Interviewer: The target is a polymerase beta nucleotidyltransferase domain-containing protein from unclassified Candidatus Micrarchaeota, possibly just one domain of it: MAVKQGKELRALAAKIVPILQAVGVRRAGLFGSYARGDARTDSDVDVLILPPKGFDLLDLGGLVIQLRSVLKKEVDVVTYGSLDSRIKERVLSQEVRII

The starting antibody Fv is: VH: EVQLVQSGAEVKKPGASVKVSCKASGFTFLLLFMHWVRQRPGQGLEWIGWIFPLNGKKMFDPKFQGKARITVDASISTAYLELSRLRSDDTAVYYCSRGALDYWGQGTLVTVSS VL: AVVMTQTPLSLPVTLGQPASISCKSSQSLVTEFGQNSLNWFQQRPGQSPKRLIYLASDRDSGVPDRFSGSGSGTDFTLKISRVEAEDLGVYYCWQVLDLRITFGQGTKLEIK

Structure prediction before any mutation:
């Protein structure tokens, strides 16, 4: 991976990780274009989380709003348990763990 | 300790407006939805809407769109509900609640009578 | 809008006996995460609502294990295995699809 792309991923993770930890997420990663190293400045940020016990749609909705506000980018948050079985192996193989 | 403390009871005439406050403490105010919920005498719960204080994003039940206004003052961790053009059937207890509706204010009775 | 329908609206019971409340939604409440986004409140007379059950079957902190939730998709049930006097009040199901909340009409639990 190019050094520039590694710096972008680490900078992104530095903003994301504290937010995830504050809501009780203890396992997370990036996937999609930022994990592959082909992200553009307008690329979505794809975040994969293991939600804590009791985490519901309102918690997820609040997390998404917070991430979008802080990153000033479109953010999608997906749980490990919600990955479609047909794409799960591919997504997990490209995942870059951040927590 | 999480607390949501609401302003006191209001008596209004039809056509007036009312503004109810909800002061929050014990959690990070900017990072949780603040909801408003109405309960008319002897009736069930009606969700009015929410605001996300960090960026001011709002959502309303269509029934209250244009009737209700939800705002926050983050400097004092307070959410507000303003209802306009009050009618007698707006007489209700108005509750604030946070996040996934796990903590509730004590409720504010608004009475609209001529 | 998602319509939540509770039955019965009034449920007279005898102390020590079970109670069961049905909640049906007009749309599936299964999220893209495979969870059922269905919740239950208890509102005792003169009090603010209190969350009992979230994600269809998970009890909130401090909720006795005589309360259980079940169901999936559009059909959900709250059960009380042995009704106690403190269970008097109104029970509401509610949902949060698209971050829009709707409540059932409520079921009044009345102790004879």
């Amino acid at each position: 991976m190019a050094v520039k792309q590694g710096k972008e991923l680490r900078a992104l993770a530095a903003k994301i990780v504290p937010i995830l930890q504050a809501v009780g997420v203890r396992r997370a990663g990036l996937f999609g274009s930022y994990a592959r190293g082909d992200a553009r400045t307008d690329s979505d940020v794809d975040v994969l989380i293991l939600p804590p016990k009791g985490f519901d749609l309102l918690d997820l909705g609040g997390l998404v709003i917070q991430l979008r506000s802080v990153l000033k980018k479109e953010v999608d948050v997906v749980t490990y348990g919600s990955l479609d079985s047909r794409i799960k192996e591919r997504v997990l193989s490209q995942e870059v763990r951040i927590i | 300790e999480v607390q949501l403390v609401q302003s006191g009871a209001e008596v209004k005439k039809p056509g007036a407006s009312v503004k109810v406050s909800c002061k929050a403490s014990g959690f990070t105010f900017l990072l949780l939805f603040m909801h408003w919920v109405r309960q008319r005498p002897g009736q069930g719960l009606e969700w009015i809407g929410w605001i996300f204080p960090l960026n001011g994003k709002k959502m309303f039940d269509p029934k209250f769109q244009g009737k209700a206004r939800i705002t926050v003052d983050a400097s004092i961790s307070t959410a507000y509900l303003e209802l306009s053009r009050l009618r007698s059937d707006d007489t209700a207890v108005y509750y604030c609640s946070r996040g996934a509706l796990d903590y509730w204010g004590q409720g504010t009775l608004v009475t609209v009578s001529s | 809008a998602v319509v939540m329908t509770q039955t019965p609206l009034s449920l007279p019971v005898t102390l020590g006996q079970p109670a069961s409340i049905s909640c049906k939604s007009s749309q599936s409440l299964v999220t893209e995460f495979g969870q059922n986004s269905l919740n239950w409140f208890q509102q005792r007379p003169g009090q603010s609502p209190k969350r009992l059950i979230y994600l269809a079957s998970d009890r909130d902190s401090g909720v006795p294990d005589r309360f259980s939730g079940s169901g999936s998709g559009t059909d959900f049930t709250l059960k009380i295995s042995r009704v106690e006097a403190e269970d008097l009040g109104v029970y509401y199901c509610w949902q949060v699809l698209d971050l829009r909340i709707t409540f059932g009409q409520g079921t009044k639990l009345e102790i004879k």

Designer: All structures and binding effects here are model predictions, so experiments might show something different.

Interviewer: Numbering each chain sequentially, what is the expected effect of heavy-chain W50I+L54H with light-chain S37V?

Designer: They are expected to diminish binding, so the start remains the running best. There, heavy-chain L54 in CDR-H2 rests against the target's Q66, while heavy-chain W50 and light-chain S37 graze the target's I65 and L57. The variant has no reliable pose, and I can't single out a swap.

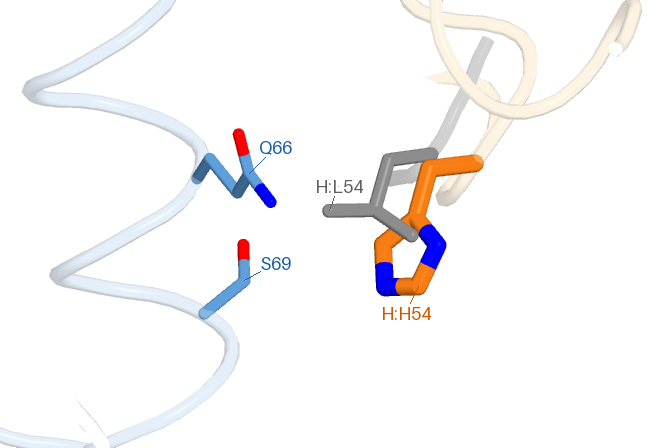
Heavy-chain L54H laid onto the earlier pose near the target's Q66 and S69, with the old side chain gray, the new one orange and the target blue. In every panel, a dashed line is a polar contact in that particular model; a bond that most other predictions lack is treated as absent in the text.

Interviewer: Does heavy-chain L31Y+F33L+L54F outperform the running best?

Designer: No, predicted performance is on par. In CDR-H1, F33 lies across the target's L58, G61, G62 and I65, whereas the smaller leucine only brushes L58. But Y31 adds the target's A22 to its Q66 contact, and F54 moves to the target's S69 and V70. The pose shifts, and gains may offset losses. We keep the start.

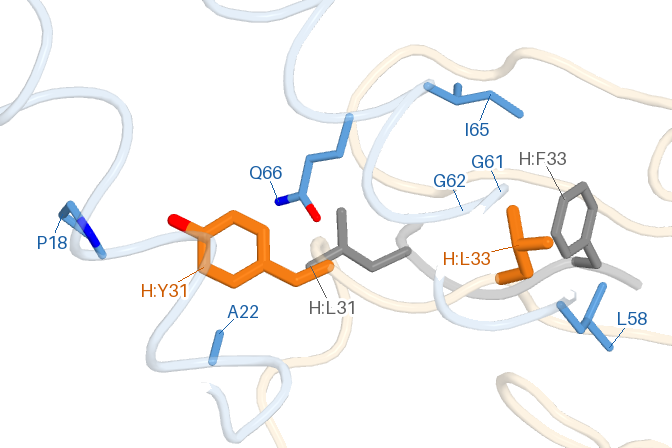
Heavy-chain F33L+L31Y with the target's A22, L58, G61, G62, I65 and Q66.

Interviewer: Does heavy-chain L31F+G99L with light-chain Y54F gain or lose affinity?

Designer: It loses a great deal of predicted affinity. Originally, heavy-chain L31 meets the target's Q66, heavy-chain G99 in CDR-H3 skims its L58, and light-chain Y54 in the framework leans on its G54. Two swaps add bulk and one removes a hydroxyl, but without a trustworthy pose the cause stays open.

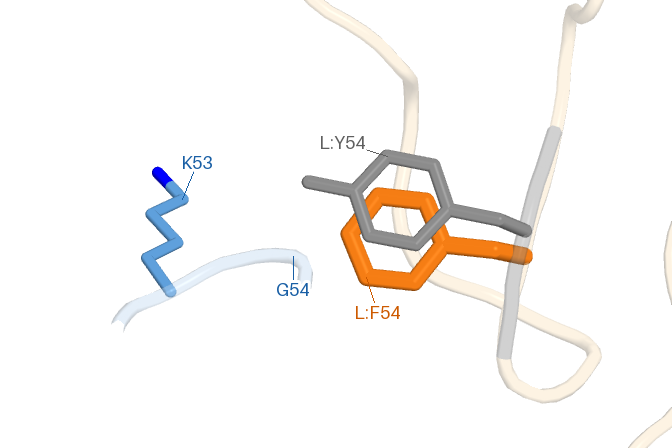
Light-chain Y54F laid onto the earlier pose beside the target's K53 and G54.

Interviewer: Does light-chain S37D hold on to the target more tightly?

Designer: Seemingly not; its predicted grip loosens, and its placement is uncertain. This CDR-L1 serine sits at the edge of the target's L57. I infer that a larger, charged side chain is hard to accommodate beside that leucine.

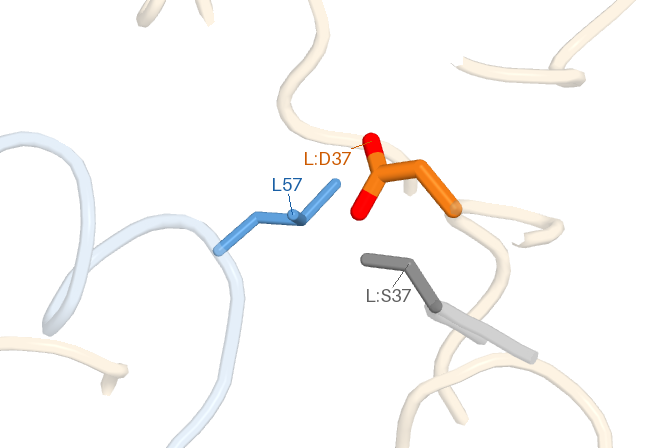
Light-chain S37D next to the target's L57.

Interviewer: What should light-chain I101L do to binding?

Designer: It is expected to have essentially no effect. This CDR-L3 position goes from no lasting contact to a faint one with the target's L58. Elsewhere, light-chain Y54 gains a hydrogen bond to the target's G54 backbone, and light-chain F33 loses the target's T79. The isoleucine stays.

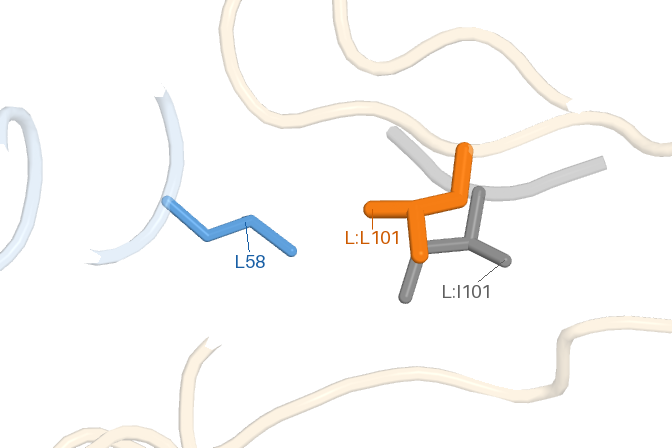
Light-chain I101L near the target's L58.

Interviewer: Is heavy-chain L31V with light-chain S37I a stronger binder than the running best?

Designer: No, it is predicted to underperform, with no dependable pose. Valine shortens the side chain that reaches the target's Q66, and isoleucine enlarges the one beside its L57. Valine, aspartate and isoleucine at light-chain 37 all appear in weaker variants, which suggests limited room, though only aspartate is tested alone.

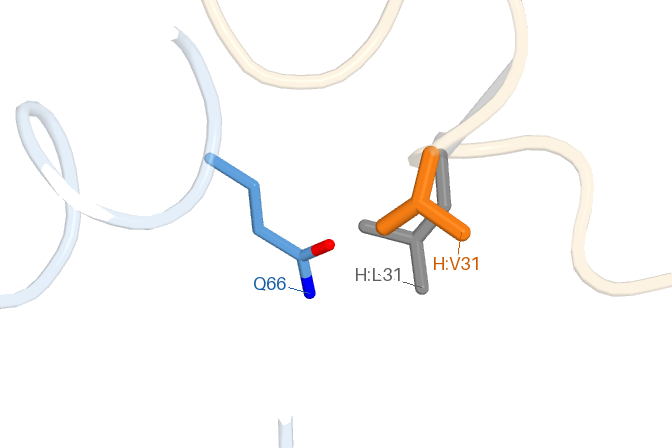
Heavy-chain L31V beside the target's Q66.

Interviewer: Which way does affinity move with heavy-chain F33R+H35V+W50L?

Designer: Predicted affinity falls sharply, and no convincing pose emerges. F33 covers the target's L58, G61, G62 and I65, with H35 and W50 at the margins. Helical glycines leave a flat surface that suits a ring and offers arginine no countercharge. That may matter, but so may shrinking both neighbours.

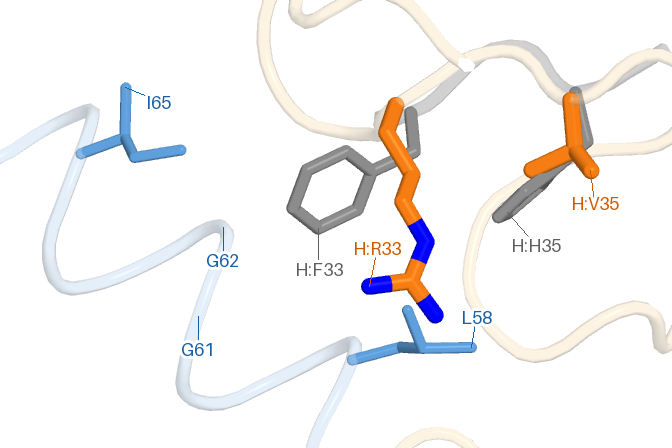
Heavy-chain F33R+H35V laid onto the earlier pose over the target's L58, G61, G62 and I65.

Interviewer: Does heavy-chain G99R with light-chain F33L+D58N grip more tightly?

Designer: Seemingly yes, by a large predicted margin, and it becomes the running best. Heavy-chain R99 forms a salt bridge with the target's D59, where glycine only skimmed L58. Light-chain 33 keeps the target's L60 but trades V78, T79 and S82 for F55, D56 and L57. Light-chain Q35 now hydrogen-bonds to that F55 backbone, and light-chain N58, in CDR-L2, comes just within reach of the target's K53. Charge pairing and a closer fit to the loop are both plausible contributors.

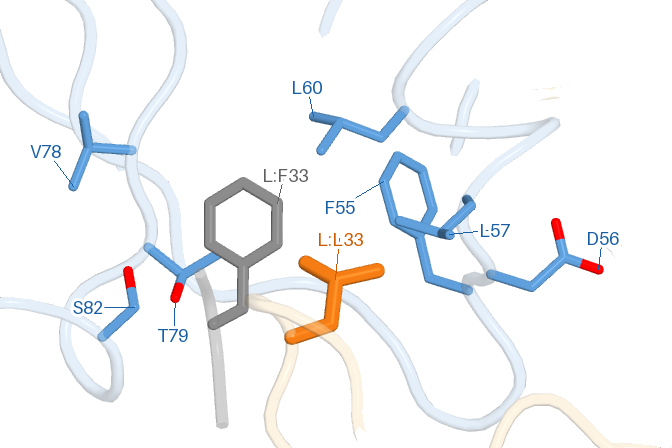
Light-chain F33L among the target's F55, D56, L57, L60, V78, T79 and S82.

Interviewer: What do you expect from heavy-chain R99G with light-chain T31N+L33F?

Designer: Greatly diminished binding. The salt bridge to the target's D59 disappears, and light-chain F33 touches the target's L57 and L60 but misses F55 and D56. Light-chain N31 keeps threonine's contact with that L57. Two of the previous swaps are undone together, so their shares can't be separated.

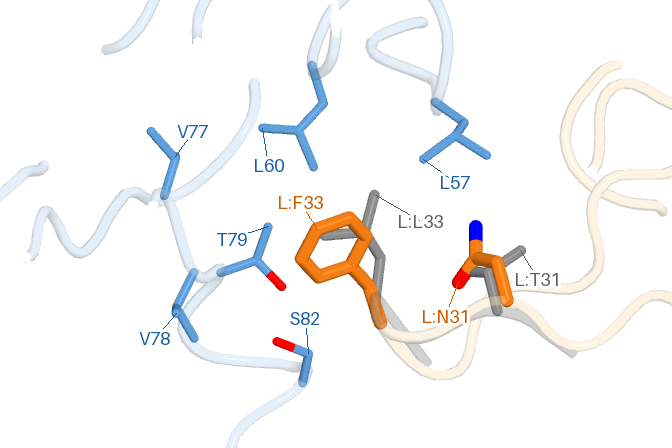
Light-chain L33F+T31N near the target's L57, L60 and T79, with the old binder laid onto the new pose.

Interviewer: Does light-chain V96G+L99Y beat the running best?

Designer: No, it is predicted to fall far short. Both positions are in CDR-L3. Glycine gives up valine's contact with the target's L58, while tyrosine keeps L57 and L58 and adds G61. Heavy-chain F33, heavy-chain H35 and light-chain T31 each lose a contact too. Opening a gap beside a bulkier residue may disturb the fit around those target leucines.

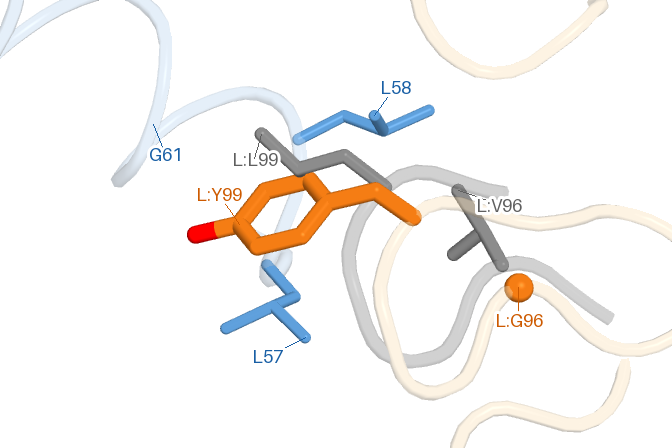
Light-chain L99Y+V96G around the target's L57, L58 and G61.

Interviewer: Is affinity gained or lost with heavy-chain K57E+A100K?

Designer: Predicted affinity is gained, and this becomes the running best. A100 in CDR-H3 hardly reaches the target's D56 and L58. Lysine extends along D56, L58 and D59, forms salt bridges with both aspartates and hydrogen-bonds to the target's G54 backbone. A long, positively tipped side chain suits that acidic patch. However, heavy-chain E57 also sits more firmly on the target's I65 than lysine does, so the credit may be shared.

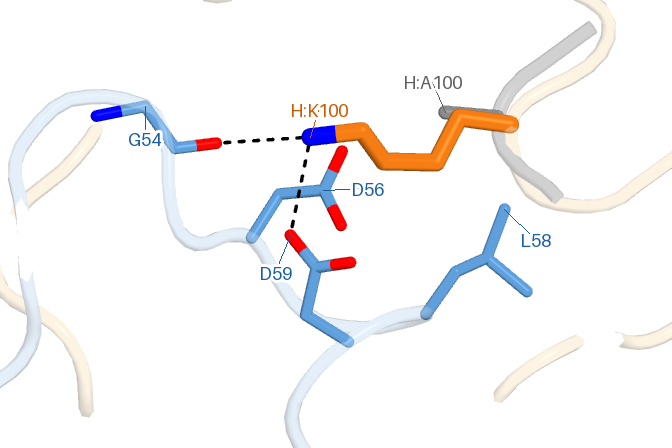
Heavy-chain A100K with the target's G54, D56, L58 and D59.

Interviewer: Does heavy-chain F33T+N55D hold on more firmly?

Designer: Seemingly not; the predicted grip loosens severely, leaving no credible pose. Threonine probably can't span the target's L58-to-I65 surface as the ring does. Aspartate also brings a charge to where N55 lightly touches the target's I65 and S69. Either could hurt.

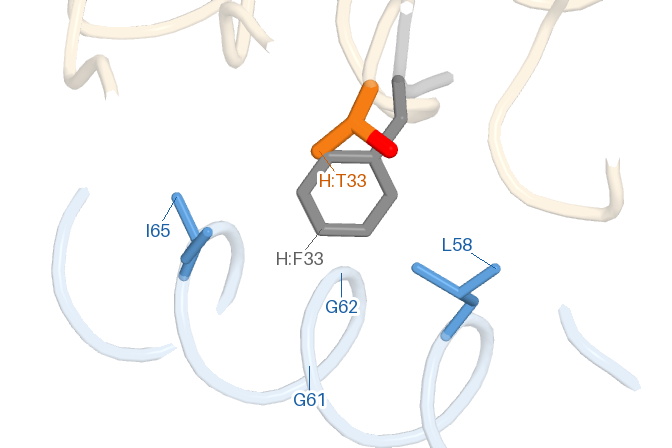
Heavy-chain F33T laid onto the earlier pose against the target's L58, G61, G62 and I65.

Interviewer: In brief, what is the expected effect of heavy-chain K58T?

Designer: No real effect. Neither residue at this CDR-H2 position makes a steady contact, which may explain the indifference. Light-chain L33 and V96 lose touch with the target's L60 and L57, respectively, at no evident cost. We keep the lysine.

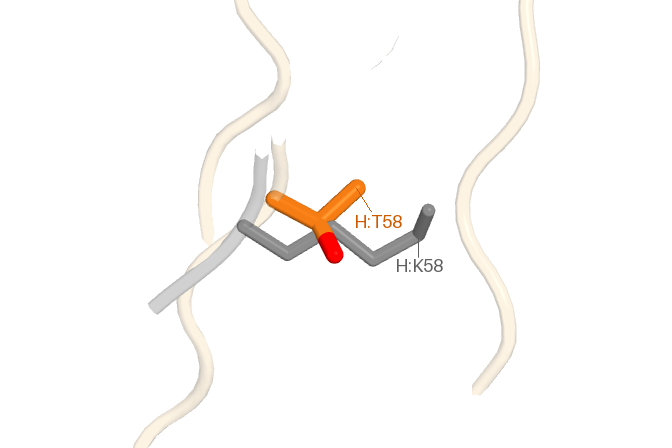
Heavy-chain K58T, with no target residue close enough to be drawn.

Interviewer: Would you say heavy-chain R99W+K100Y with light-chain L97V outperforms the running best?

Designer: No, it underperforms badly in the prediction and can't be placed with confidence. Aromatic rings replace both positive charges facing the target's D56 and D59, and they can't form those salt bridges. Their bulk may also interfere. Light-chain L97 only grazes the target's L57, though I can't exclude its swap.

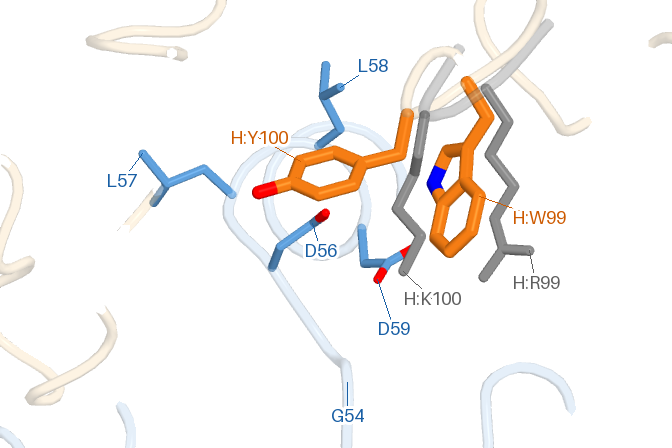
Heavy-chain K100Y+R99W laid onto the earlier pose near the target's G54, D56, L58 and D59.

Interviewer: Does heavy-chain R99G on its own gain or lose affinity?

Designer: It gains predicted affinity and becomes the running best. Yet glycine only skims the target's L58, arginine's salt bridge to D59 is gone, and heavy-chain K100 loses its bridge to the target's D56. The contacts don't explain the gain. Perhaps arginine is surplus once K100 pairs with D59. The earlier, weaker variant containing R99G lacks that lysine and also changes the light chain.

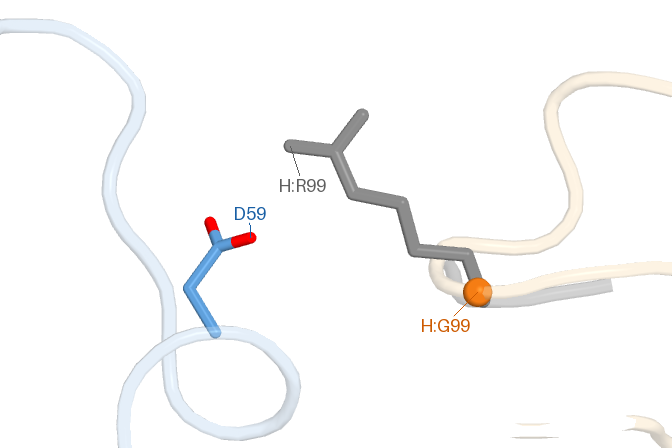
Heavy-chain R99G beside the target's D59.

Interviewer: Does light-chain T31D tighten the hold?

Designer: Seemingly not; the predicted grip stays similar. Aspartate contacts the target's L57 just as threonine does, and light-chain E32 joins in. Asparagine keeps that contact as well, so the position appears to accept various small polar residues. Threonine stays.

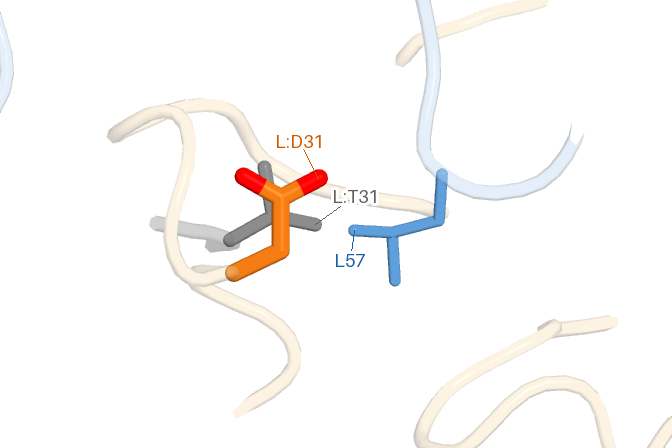
Light-chain T31D against the target's L57.

Interviewer: How should heavy-chain F52L with light-chain L33W+Y54V affect binding?

Designer: They are expected to diminish it. Light-chain W33 keeps the target's F55, D56 and L57 and adds P51, L60 and T79. But heavy-chain 52, in CDR-H2, loses the target's G62 and retains only I65, while heavy-chain F33 loses the target's G61. Light-chain V54 gives up a slight contact with the target's G54. Broader contact on the loop may not repay thinner coverage of the helix.

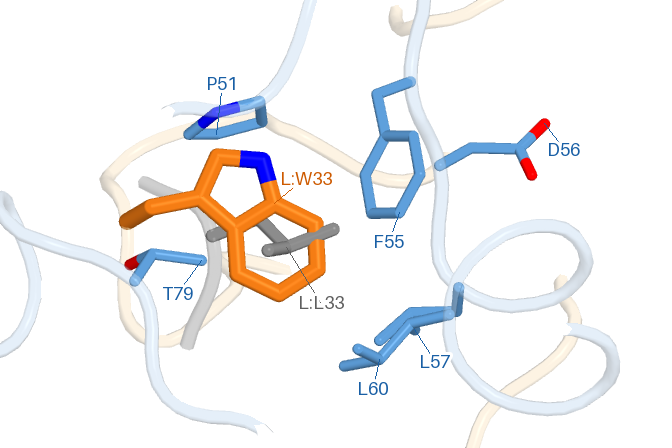
Light-chain L33W among the target's P51, F55, D56, L57, L60 and T79.

Interviewer: Does heavy-chain L54A outperform the running best?

Designer: No, it is predicted to underperform. Leucine lies against the target's Q66 and S69, and alanine reaches neither. Heavy-chain F52 picks up Q66, apparently without making up the loss. Since this swap stands alone, I infer that the position needs enough side chain to reach the helix.

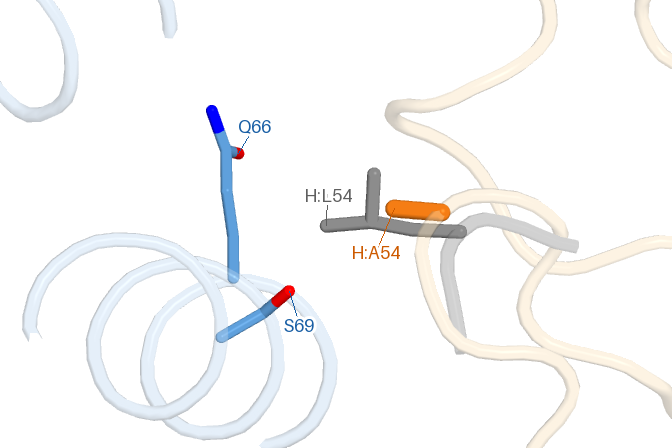
Heavy-chain L54A near the target's Q66 and S69.

Interviewer: Which design comes out best overall?

Designer: The one carrying heavy-chain K57E+A100K and light-chain F33L+D58N, with heavy-chain 99 back to glycine. It is predicted to bind far better than the start, with a confidently modelled interface. Its sequence is: VH: EVQLVQSGAEVKKPGASVKVSCKASGFTFLLLFMHWVRQRPGQGLEWIGWIFPLNGEKMFDPKFQGKARITVDASISTAYLELSRLRSDDTAVYYCSRGKLDYWGQGTLVTVSS VL: AVVMTQTPLSLPVTLGQPASISCKSSQSLVTELGQNSLNWFQQRPGQSPKRLIYLASNRDSGVPDRFSGSGSGTDFTLKISRVEAEDLGVYYCWQVLDLRITFGQGTKLEIK

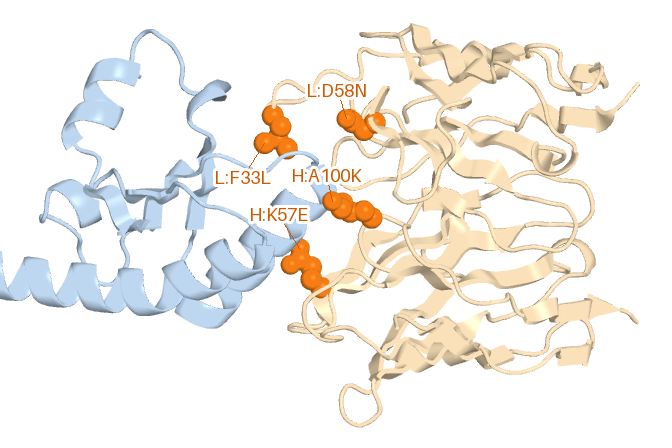
The final complex, with the target pale blue, the binder pale orange and the side chains that differ from the start as orange spheres.

Interviewer: What does this target want from a binder?

Designer: The predictions favor nonpolar coverage of its helix from L57 to S69. Heavy-chain F33 and F52 lay rings over the target's G61, G62 and I65, heavy-chain L31 and L54 reach its Q66, and light-chain V96 and L99 enclose its L57 and L58. At the adjoining loop, they favor light-chain L33 against the target's F55 to L57, with light-chain Q35 bonding to the backbone. For the target's D59, they favor one positive side chain, heavy-chain K100, with glycine before it.

They disfavor trimming heavy-chain L54 to alanine, putting aspartate at light-chain 37 and keeping heavy-chain R99 beside K100. Less certainly, because the swaps come in groups, they disfavor polar residues at heavy-chain 33, aromatics at heavy-chain 99 and 100, larger nonpolar residues at light-chain 37, and glycine at light-chain 96 beside tyrosine at 99.